# VH and VL mutations against a PilZ domain-containing protein

Target, a PilZ domain-containing protein from Desulfobotulus: MIQTKNPAEKRRFPFRPETRNLIHFTVLGEEGAITMQGMGRTLNISLGGVLLEIHAPVPEGKKVQLSMGMGDDVLDLDAVVAHARPSGKNTIYAGLSFLPMTGPKAKLLSLFIEQFESE

Starting design, an antibody Fv with each chain numbered sequentially from 1: VH: QVQLVQSGAEVKKPGSSVKVSCKASGGIFSDLIIGWVRQAPGQGLEWMGVINPSDGKTDYPQRFQGRVTITADESTATAYMELRSLRSDDTAVYYCARVRVISDNEPALNYWGQGTLVTVSS VL: DIQMTQSPSSLSASVGDRVTITCRASDMIDDDVNWYQHKPGEAPKLLIYSAFILQTGVPSRFSGSGSGTDFTLTINNLQPEDFATYYCQQVYDAELSFGGGTKVEIK

Predicted structure:
């Protein structure tokens, strides 16, 4: 019988994601009631939306408020859950579509995207 | 936009060492995790190791442990890969790459230097 | 050690075809697979990470699927610029092993 290492005992890549890619999200129900909130890790972002990795299921179609840090500033955006799927490792990939935003917010989002893509 | 520019081609004798440089621009160097990959002629890609310049920590695959040293110089925004005790089968193109850490300590090499040919011949 | 077995080693296809490349891991590795494109004389380019996620700037005709041990890169509507060798890479353990590569030739 050939003995092999248990996969759970494999040596992992030692470095962790940067915390500045974390986005706070708040899922809203009826009449704006908060039904859940947490932190999600940004995987991709564009002017139209963001792909987050989160640690709890989120229903498709729900309105979500997002808070993103940008230096000393915070950018608040509204979005809707367009899709959500399991990652294959106890997390959820959630695709969020941004709702219409003001011109100043769109400019700040563009700066966030530039910073994200430069990393 | 982050750019990685590597040093020029080198010809080395067996038993010597080579030190390839990778200069980063367009970002904050201490934020750039830098990895190294090589490709010998007619062969696939091979992982060689990584450095996090913010704390100087490194990780090497078992195959290269003891033969490779990866370093970083913050003052020049340059990472270095030194391979010792060269053999003819170390002839390869050596790439540096920026490593993005995705989740659960999951890396991806999202931007690459242009490559450096190192030829080891007797 | 985790071995990544890529197939086929090479293939020929026509512009407009759908091409499928597979990668099999010797152990369960969740979705910890990246795909790279490598053209002669150029640096490799990240296409897909986390088995499914398309890297920014990569055309949507590329897609990834799979979980556990069996992974697939699909190129729809193959274009002349897609002539390259494609590599999978496991990133489940720190050995970061690559597959042997698949050379795609365009007729």
């Amino acid at each position: 019988m050939i003995q092999t290492k248990n996969p759970a005992e494999k040596r992992r890549f030692p470095f962790r994601p940067e915390t500045r890619n974390l986005i706070h999200f708040t899922v809203l129900g009826e009449e704006g009631a908060i039904t859940m909130q947490g932190m999600g890790r940004t995987l991709n972002i564009s002017l139209g939306g963001v792909l987050l990795e989160i640690h709890a299921p989120v229903p498709e179609g729900k309105k979500v408020q997002l808070s993103m840090g940008m230096g000393d500033d915070v950018l608040d955006l509204d979005a809707v859950v367009a899709h959500a799927r399991p990652s294959g490792k106890n997390t959820i990939y959630a695709g969020l579509s941004f709702l219409p935003m003001t011109g100043p917010k769109a400019k700040l989002l563009s700066l966030f995207i530039e910073q994200f893509e430069s990393e | 936009q982050v750019q990685l520019v590597q040093s020029g081609a080198e010809v080395k004798k067996p038993g010597s060492s080579v030190k390839v440089s990778c200069k980063a621009s367009g970002g904050i160097f201490s934020d750039l995790i830098i990895g190294w990959v090589r490709q010998a002629p007619g062969q696939g890609l091979e992982w060689m190791g990584v450095i996090n310049p913010s704390d100087g920590k490194t990780d090497y695959p078992q195959r290269f442990q003891g033969r490779v040293t990866i370093t970083a110089d913050e003052s020049t925004a340059t990472a270095y890969m030194e391979l010792r005790s060269l053999r003819s089968d170390d002839t390869a193109v050596y790439y540096c790459a920026r490593v993005r850490v995705i989740s659960d300590n999951e890396p991806a090499l999202n931007y690459w230097g242009q490559g450096t040919l190192v030829t080891v011949s007797s | 050690d985790i071995q990544m077995t890529q197939s086929p080693s090479s293939l020929s296809a026509s512009v407009g075809d759908r091409v499928t490349i597979t990668c099999r891991a010797s152990d369960m590795i969740d979705d910890d697979v990246n795909w790279y494109q490598h053209k002669p004389g150029e640096a490799p380019k990240l296409l897909i990470y986390s088995a499914f996620i398309l890297q920014t700037g990569v055309p949507s005709r590329f897609s990834g699927s799979g979980s556990g041990t069996d992974f697939t890169l699909t190129i729809n509507n193959l274009q002349p610029e897609d002539f390259a060798t494609y590599y999978c890479q496991q990133v489940y353990d720190a050995e970061l092993s690559f597959g042997g590569g698949t050379k795609v030739e365009i007729k």

Every structure, contact and binding outcome here is a structure model's presumably reasonable guess, not a laboratory measurement.

## VL D30Y

The starting design is the first current lead. In its CDR-L1, VL Asp30 only grazes the target's Gly88 and Lys89. True or false: with D30Y, the binder is predicted to bind the target less well than the current lead.

Result: False; it is predicted to bind better, and the variant becomes the current lead. Tyr30 now packs against the target's Gly88 and Lys89. The likely reason is size: a broad aromatic side chain covers surface that the short aspartate leaves largely open.

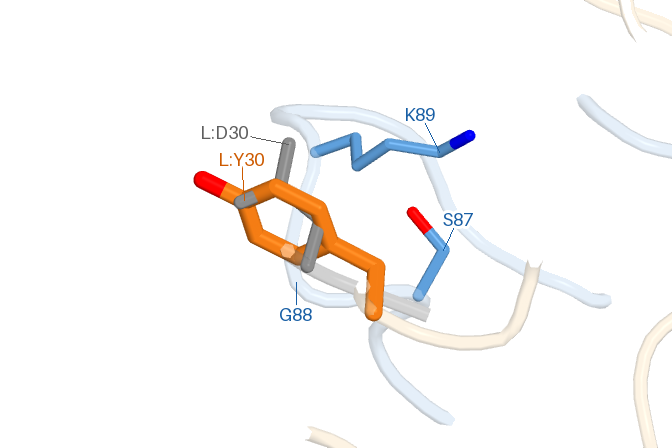
VL D30Y beside the target's Ser87, Gly88 and Lys89, with the old side chain in gray, the new one in orange and the target's residues in blue. The close-ups each come from a single predicted structure, whose polar contacts are dashed; some don't hold up in repeat predictions, and the text doesn't count them.

## VH D59T

VH Asp59, in CDR-H2, forms a salt bridge with the target's Arg11 and packs on its Pro14. State whether D59T is predicted to be favourable or unfavourable for binding.

Result: Unfavourable, by prediction; the current lead stays. Thr59 still packs on the target's Pro14, but the salt bridge is gone. Threonine carries no charge, so it probably cannot replace what aspartate offers Arg11.

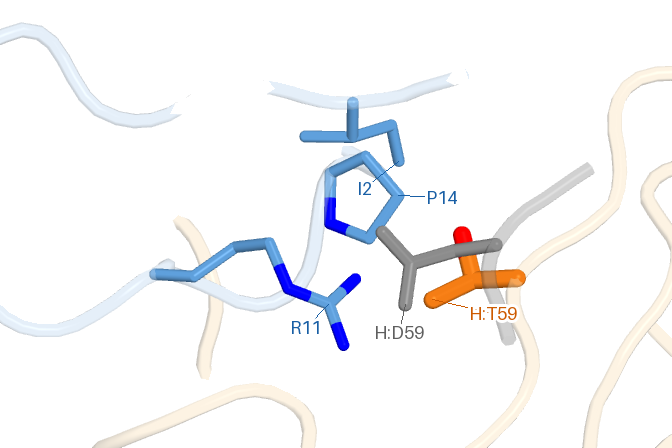
VH D59T near the target's Arg11 and Pro14.

## VL D32T

VL Asp32, in CDR-L1, forms salt bridges with the target's Arg12 and Lys89. Up, down or flat: what is predicted for binding after D32T?

Result: Flat, as predicted; the variant is not carried forward. Thr32 makes only marginal contact with the target's Lys89. However, VL Asp31 and VH Glu106 now both form salt bridges with that lysine, so neighbouring acids probably make up for the lost charge.

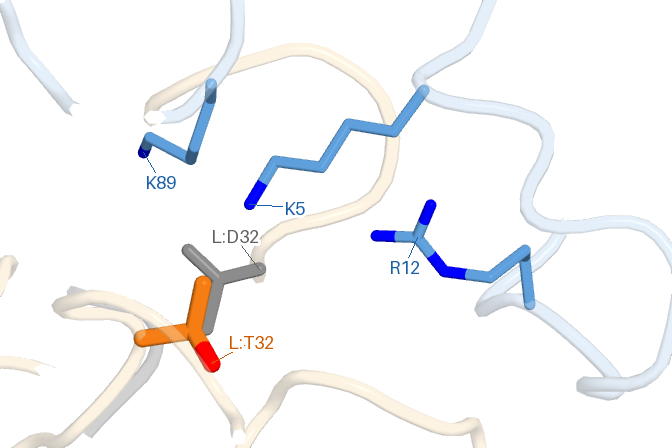
VL D32T near the target's Arg12 and Lys89.

## VH I51Y/N105G/N110D

Three VH residues change together. Ile51, in CDR-H2, lies at the edge of the target's Phe15. In CDR-H3, Asn105 hydrogen-bonds through its side chain to the backbone of the target's Phe13, and Asn110 does the same with Glu119. Claim: this variant and the current lead are predicted to bind the target about equally. True or false?

Result: False; the variant is predicted to bind far worse, and the current lead stays. The model no longer places these residues reliably against the target, so no new contacts can be read. Glycine has no side chain with which to keep the Asn105 hydrogen bond, but this variant alone cannot show which mutation does the damage.

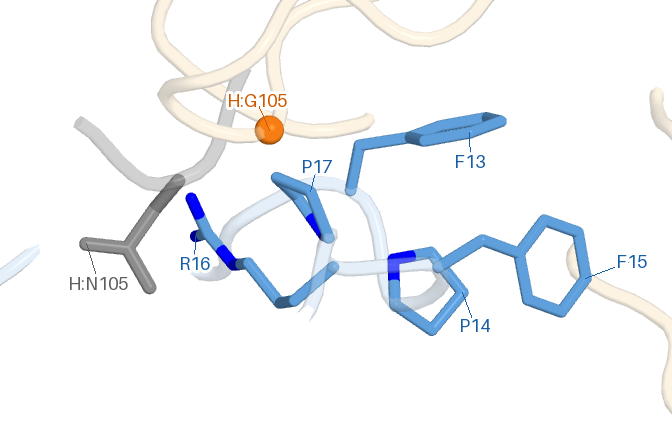
VH N105G, one of the three mutations, near the target's Phe13, Phe15 and Arg16.

## VL A94S

VL Ala94, in CDR-L3, pairs backbone to backbone with the target's Arg11 and packs on Arg11 and Arg12. Does A94S leave predicted binding intact?

Result: Yes, essentially untouched by prediction; the current lead stays as it is. Ser94 keeps the backbone pairing and the packing on the target's Arg11, losing only the contact with Arg12. The swap is between two small residues, which probably explains why so little changes.

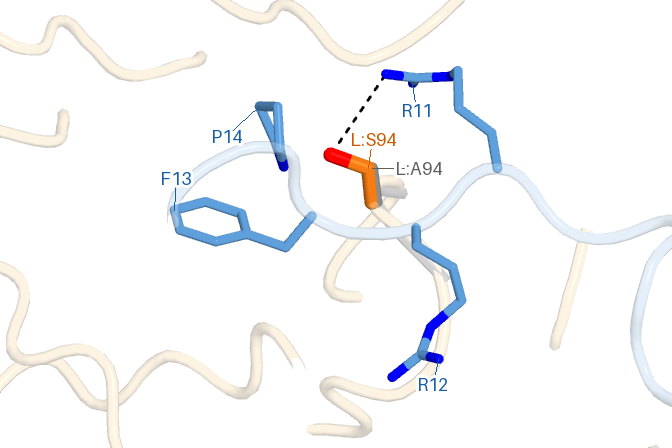
VL A94S near the target's Arg11 and Arg12.

## VH P107L with VL Y92D/L96V

VH Pro107, in CDR-H3, and VL Leu96, in CDR-L3, both pack on the target's Phe13. VL Tyr92, also in CDR-L3, packs on the target's Lys10 and Arg12, and its backbone hydrogen-bonds to Arg12. How would the three mutations together change the binder's predicted engagement with the target?

Result: They are predicted to weaken it greatly, and the current lead stays. None of the new residues has a trustworthy position in the model. Y92D removes a large aromatic surface, a plausible contributor, but the three effects cannot be separated here.

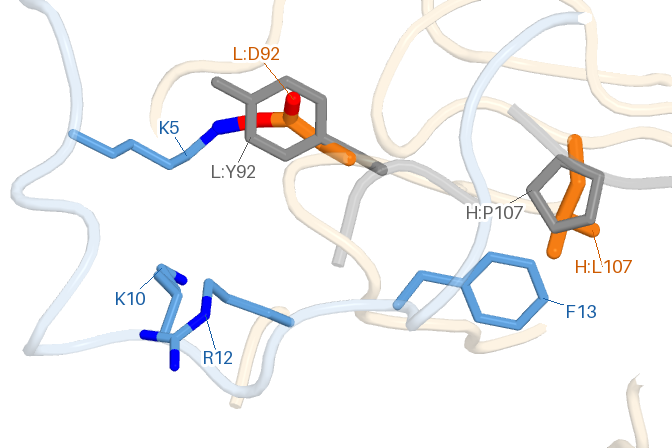
VL Y92D and VH P107L near the target's Lys10, Arg12 and Phe13.

## VH I33V/D59A with VL D27F

VH Ile33, in CDR-H1, packs on the target's Phe15. VH Asp59 holds its salt bridge with Arg11 and its packing on Pro14, while VL Asp27, in CDR-L1, forms a salt bridge with the target's Lys10. True or false: with these mutations, the binder is predicted to bind less well than the current lead.

Result: True, it is predicted to bind less well, and the current lead stays. Val33 still packs on the target's Phe15 and Ala59 on Pro14, while Phe27 moves onto Pro7. Two acids that faced basic target residues are gone, which probably costs binding, though their shares remain unknown.

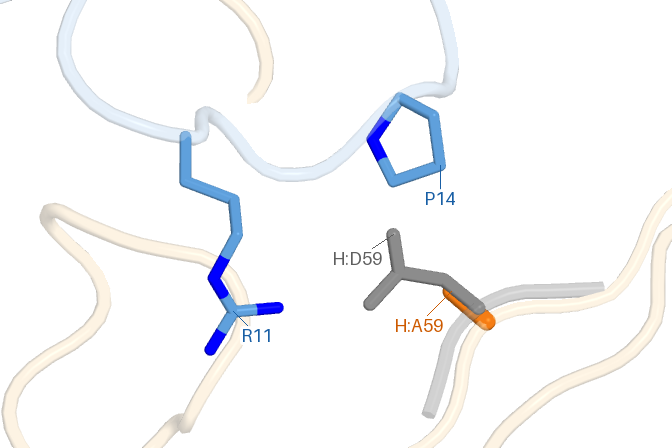
VH D59A, one of the three mutations, near the target's Arg11 and Pro14.

## VL Y30L

VL Tyr30, in CDR-L1, packs on the target's Gly88 and Lys89. State whether Y30L is predicted to be favourable or unfavourable for binding.

Result: Unfavourable, by prediction; the current lead keeps its tyrosine. Leu30 makes only slight contact with the same two residues. Leucine is greasy but smaller and not aromatic, so it probably covers this patch less well.

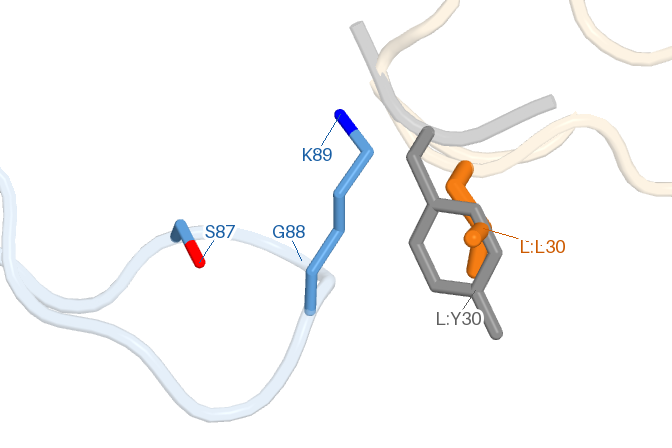
VL Y30L beside the target's Ser87, Gly88 and Lys89.

## VH D104E

VH Asp104, in CDR-H3, makes only light contact with the target's Arg12 and Pro17. Up, down or flat: what is predicted for binding after D104E?

Result: Up, by prediction, and the variant becomes the current lead. Glu104 forms a salt bridge with the target's Arg16 and packs on Pro17. The charge is unchanged, so the longer side chain is probably what lets it reach them.

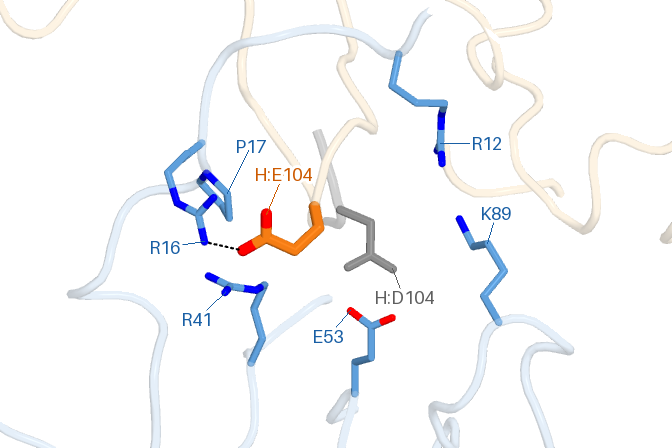
VH D104E near the target's Arg12, Arg16 and Pro17.

## VH P107N

VH Pro107, in CDR-H3, packs on the target's Phe13. Claim: the P107N variant and the current lead are predicted to bind the target about equally. True or false?

Result: False; the variant is predicted to bind worse, and the current lead stays. Asn107 still packs on the target's Phe13, but VH Glu104 no longer packs on Pro17, and VL Asp32 loses its salt bridge with Arg12. A polar side chain is probably a poorer partner for Phe13 than proline.

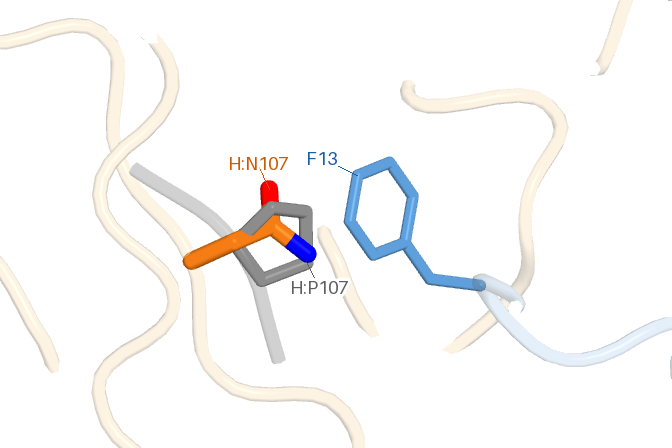
VH P107N beside the target's Phe13.

## VH V101W

VH Val101, in CDR-H3, packs on the target's Phe15, Arg16 and Pro17. Does V101W leave predicted binding intact?

Result: No, it is predicted to impair binding severely, and the current lead stays. Trp101 does pack on the target's Phe13, Phe15 and Pro17, yet VH Glu104 loses its salt bridge with Arg16 and ends up near the like-charged Glu53. Tryptophan is probably too bulky here, disturbing its neighbours more than its own contacts repay.

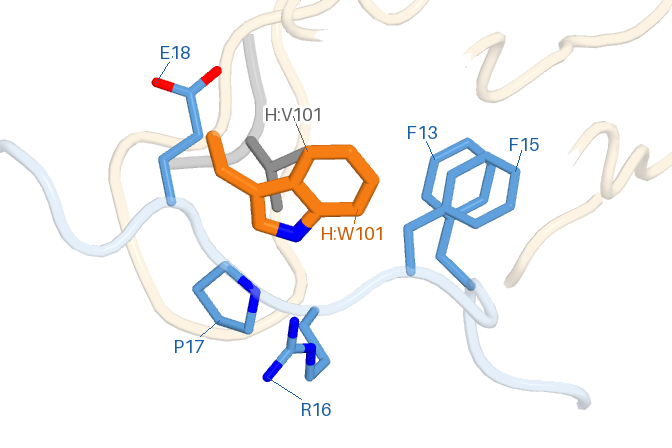
VH V101W near the target's Phe13, Phe15, Arg16 and Pro17.

## VH E106Y/P107N with VL A94S

VH Glu106, in CDR-H3, hardly reaches the target's Lys89. Its neighbour Pro107 packs on Phe13, and VL Ala94 pairs with the backbone of Arg11. How would this trio change the binder's predicted engagement with the target?

Result: It is predicted to weaken engagement, and the current lead stays. Tyr106 packs on the target's Leu43 and Tyr93 and hydrogen-bonds to Tyr93, and Ser94 adds hydrogen bonds to Arg11. Even so, VH Asn105 loses its hydrogen bond to the backbone of Phe13. P107N is the likeliest cause, since it also lowers predicted binding alone, whereas A94S alone is neutral.

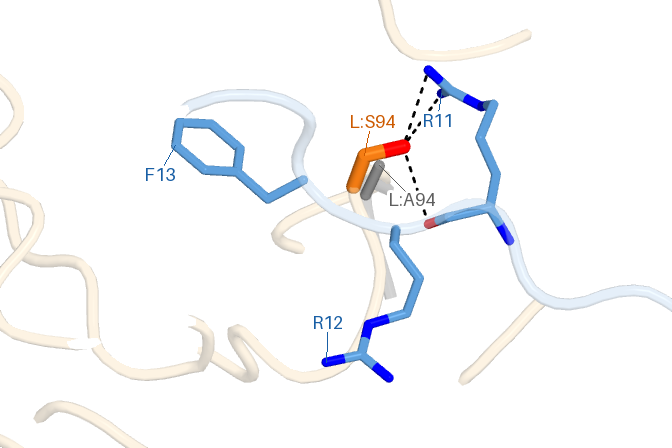
VL A94S, one of the three mutations, near the target's Arg11, Arg12 and Phe13.

## VH N105G

VH Asn105, in CDR-H3, packs on the target's Arg12 and hydrogen-bonds through its side chain to the backbone of Phe13. True or false: with N105G alone, the binder is predicted to bind less well than the current lead.

Result: True, it is predicted to bind far less well, and the current lead stays. Gly105 merely brushes the target's Phe13, Phe15 and Pro17, and VH Glu104 loses its contacts with Arg16 and Pro17. Without a side chain, glycine cannot make the asparagine's hydrogen bond, which is probably central to the loss.

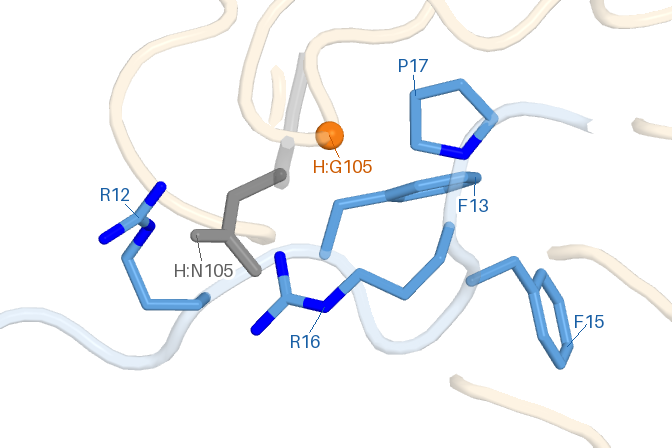
VH N105G near the target's Arg12, Phe13 and Phe15.

## VH N52D/E106Y with VL L96I

VH Asn52, in CDR-H2, packs on the target's Phe15, and VL Leu96, in CDR-L3, packs on Phe13. VH Glu106 makes only faint contact with Lys89. State whether the three mutations together are predicted to be favourable or unfavourable for binding.

Result: Favourable, by prediction, and the variant becomes the current lead. Asp52 and Ile96 keep their predecessors' packing, while Tyr106 settles on no lasting target contact. Elsewhere, VH Lys57 gains packing on the target's Pro14 and a hydrogen bond to its backbone, but VH Glu104 loses its salt bridge with Arg16. These contacts do not show which mutation helps, or clearly why.

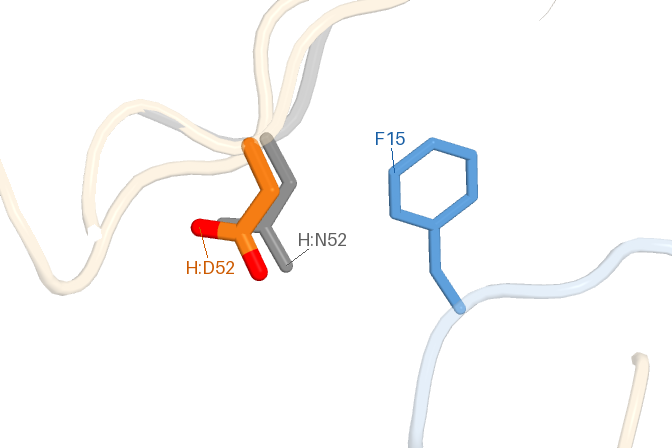
VH N52D, one of the three mutations, beside the target's Phe15.

## The overall best design

The last variant is the overall best, predicted to bind far better than the starting design. It carries VH N52D/D104E/E106Y and VL D30Y/L96I.

Final design: VH: QVQLVQSGAEVKKPGSSVKVSCKASGGIFSDLIIGWVRQAPGQGLEWMGVIDPSDGKTDYPQRFQGRVTITADESTATAYMELRSLRSDDTAVYYCARVRVISENYPALNYWGQGTLVTVSS VL: DIQMTQSPSSLSASVGDRVTITCRASDMIYDDVNWYQHKPGEAPKLLIYSAFILQTGVPSRFSGSGSGTDFTLTINNLQPEDFATYYCQQVYDAEISFGGGTKVEIK

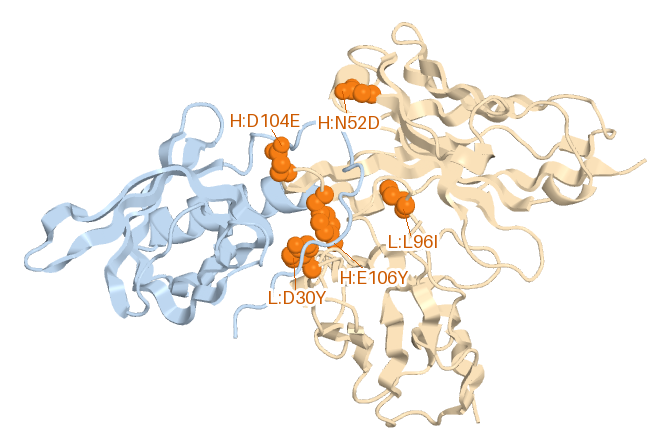
The whole final complex, with the target in pale blue, the binder in pale orange and the side chains that differ from the start as orange spheres.

## What does this target want from a binder?

The predictions favor a greasy centre ringed by charge. The target's Phe13 and Phe15 meet VH Ile33, Val50, Val99, Val101 and Pro107, along with VL Ile96. At VH 101 they favor a modest valine over a bulky tryptophan. At VH 107 they favor proline: asparagine alone lowers predicted binding, while leucine appears only in a failed combination.

VH 105 calls for asparagine, whose side chain hydrogen-bonds to the backbone of Phe13; glycine there is the clearest thing to avoid.

Around the centre, the target's basic residues suit acids. VH Asp59 faces Arg11 and is worth keeping, since threonine alone is predicted to be worse. VL Asp27 and Glu95 face Lys10 and Arg11, though neither is tested alone. Not every acid is essential: VL Asp32 can become threonine at no predicted cost.

At VL 30, tyrosine is favored over both aspartate and leucine beside Gly88 and Lys89. VL 94 accepts alanine or serine. VH 104 favors glutamate over aspartate, but its salt bridge with Arg16 is absent from the final model, so the reason remains uncertain. The gains at VH 52, VH 106 and VL 96 arrive together, and their separate worth is unknown.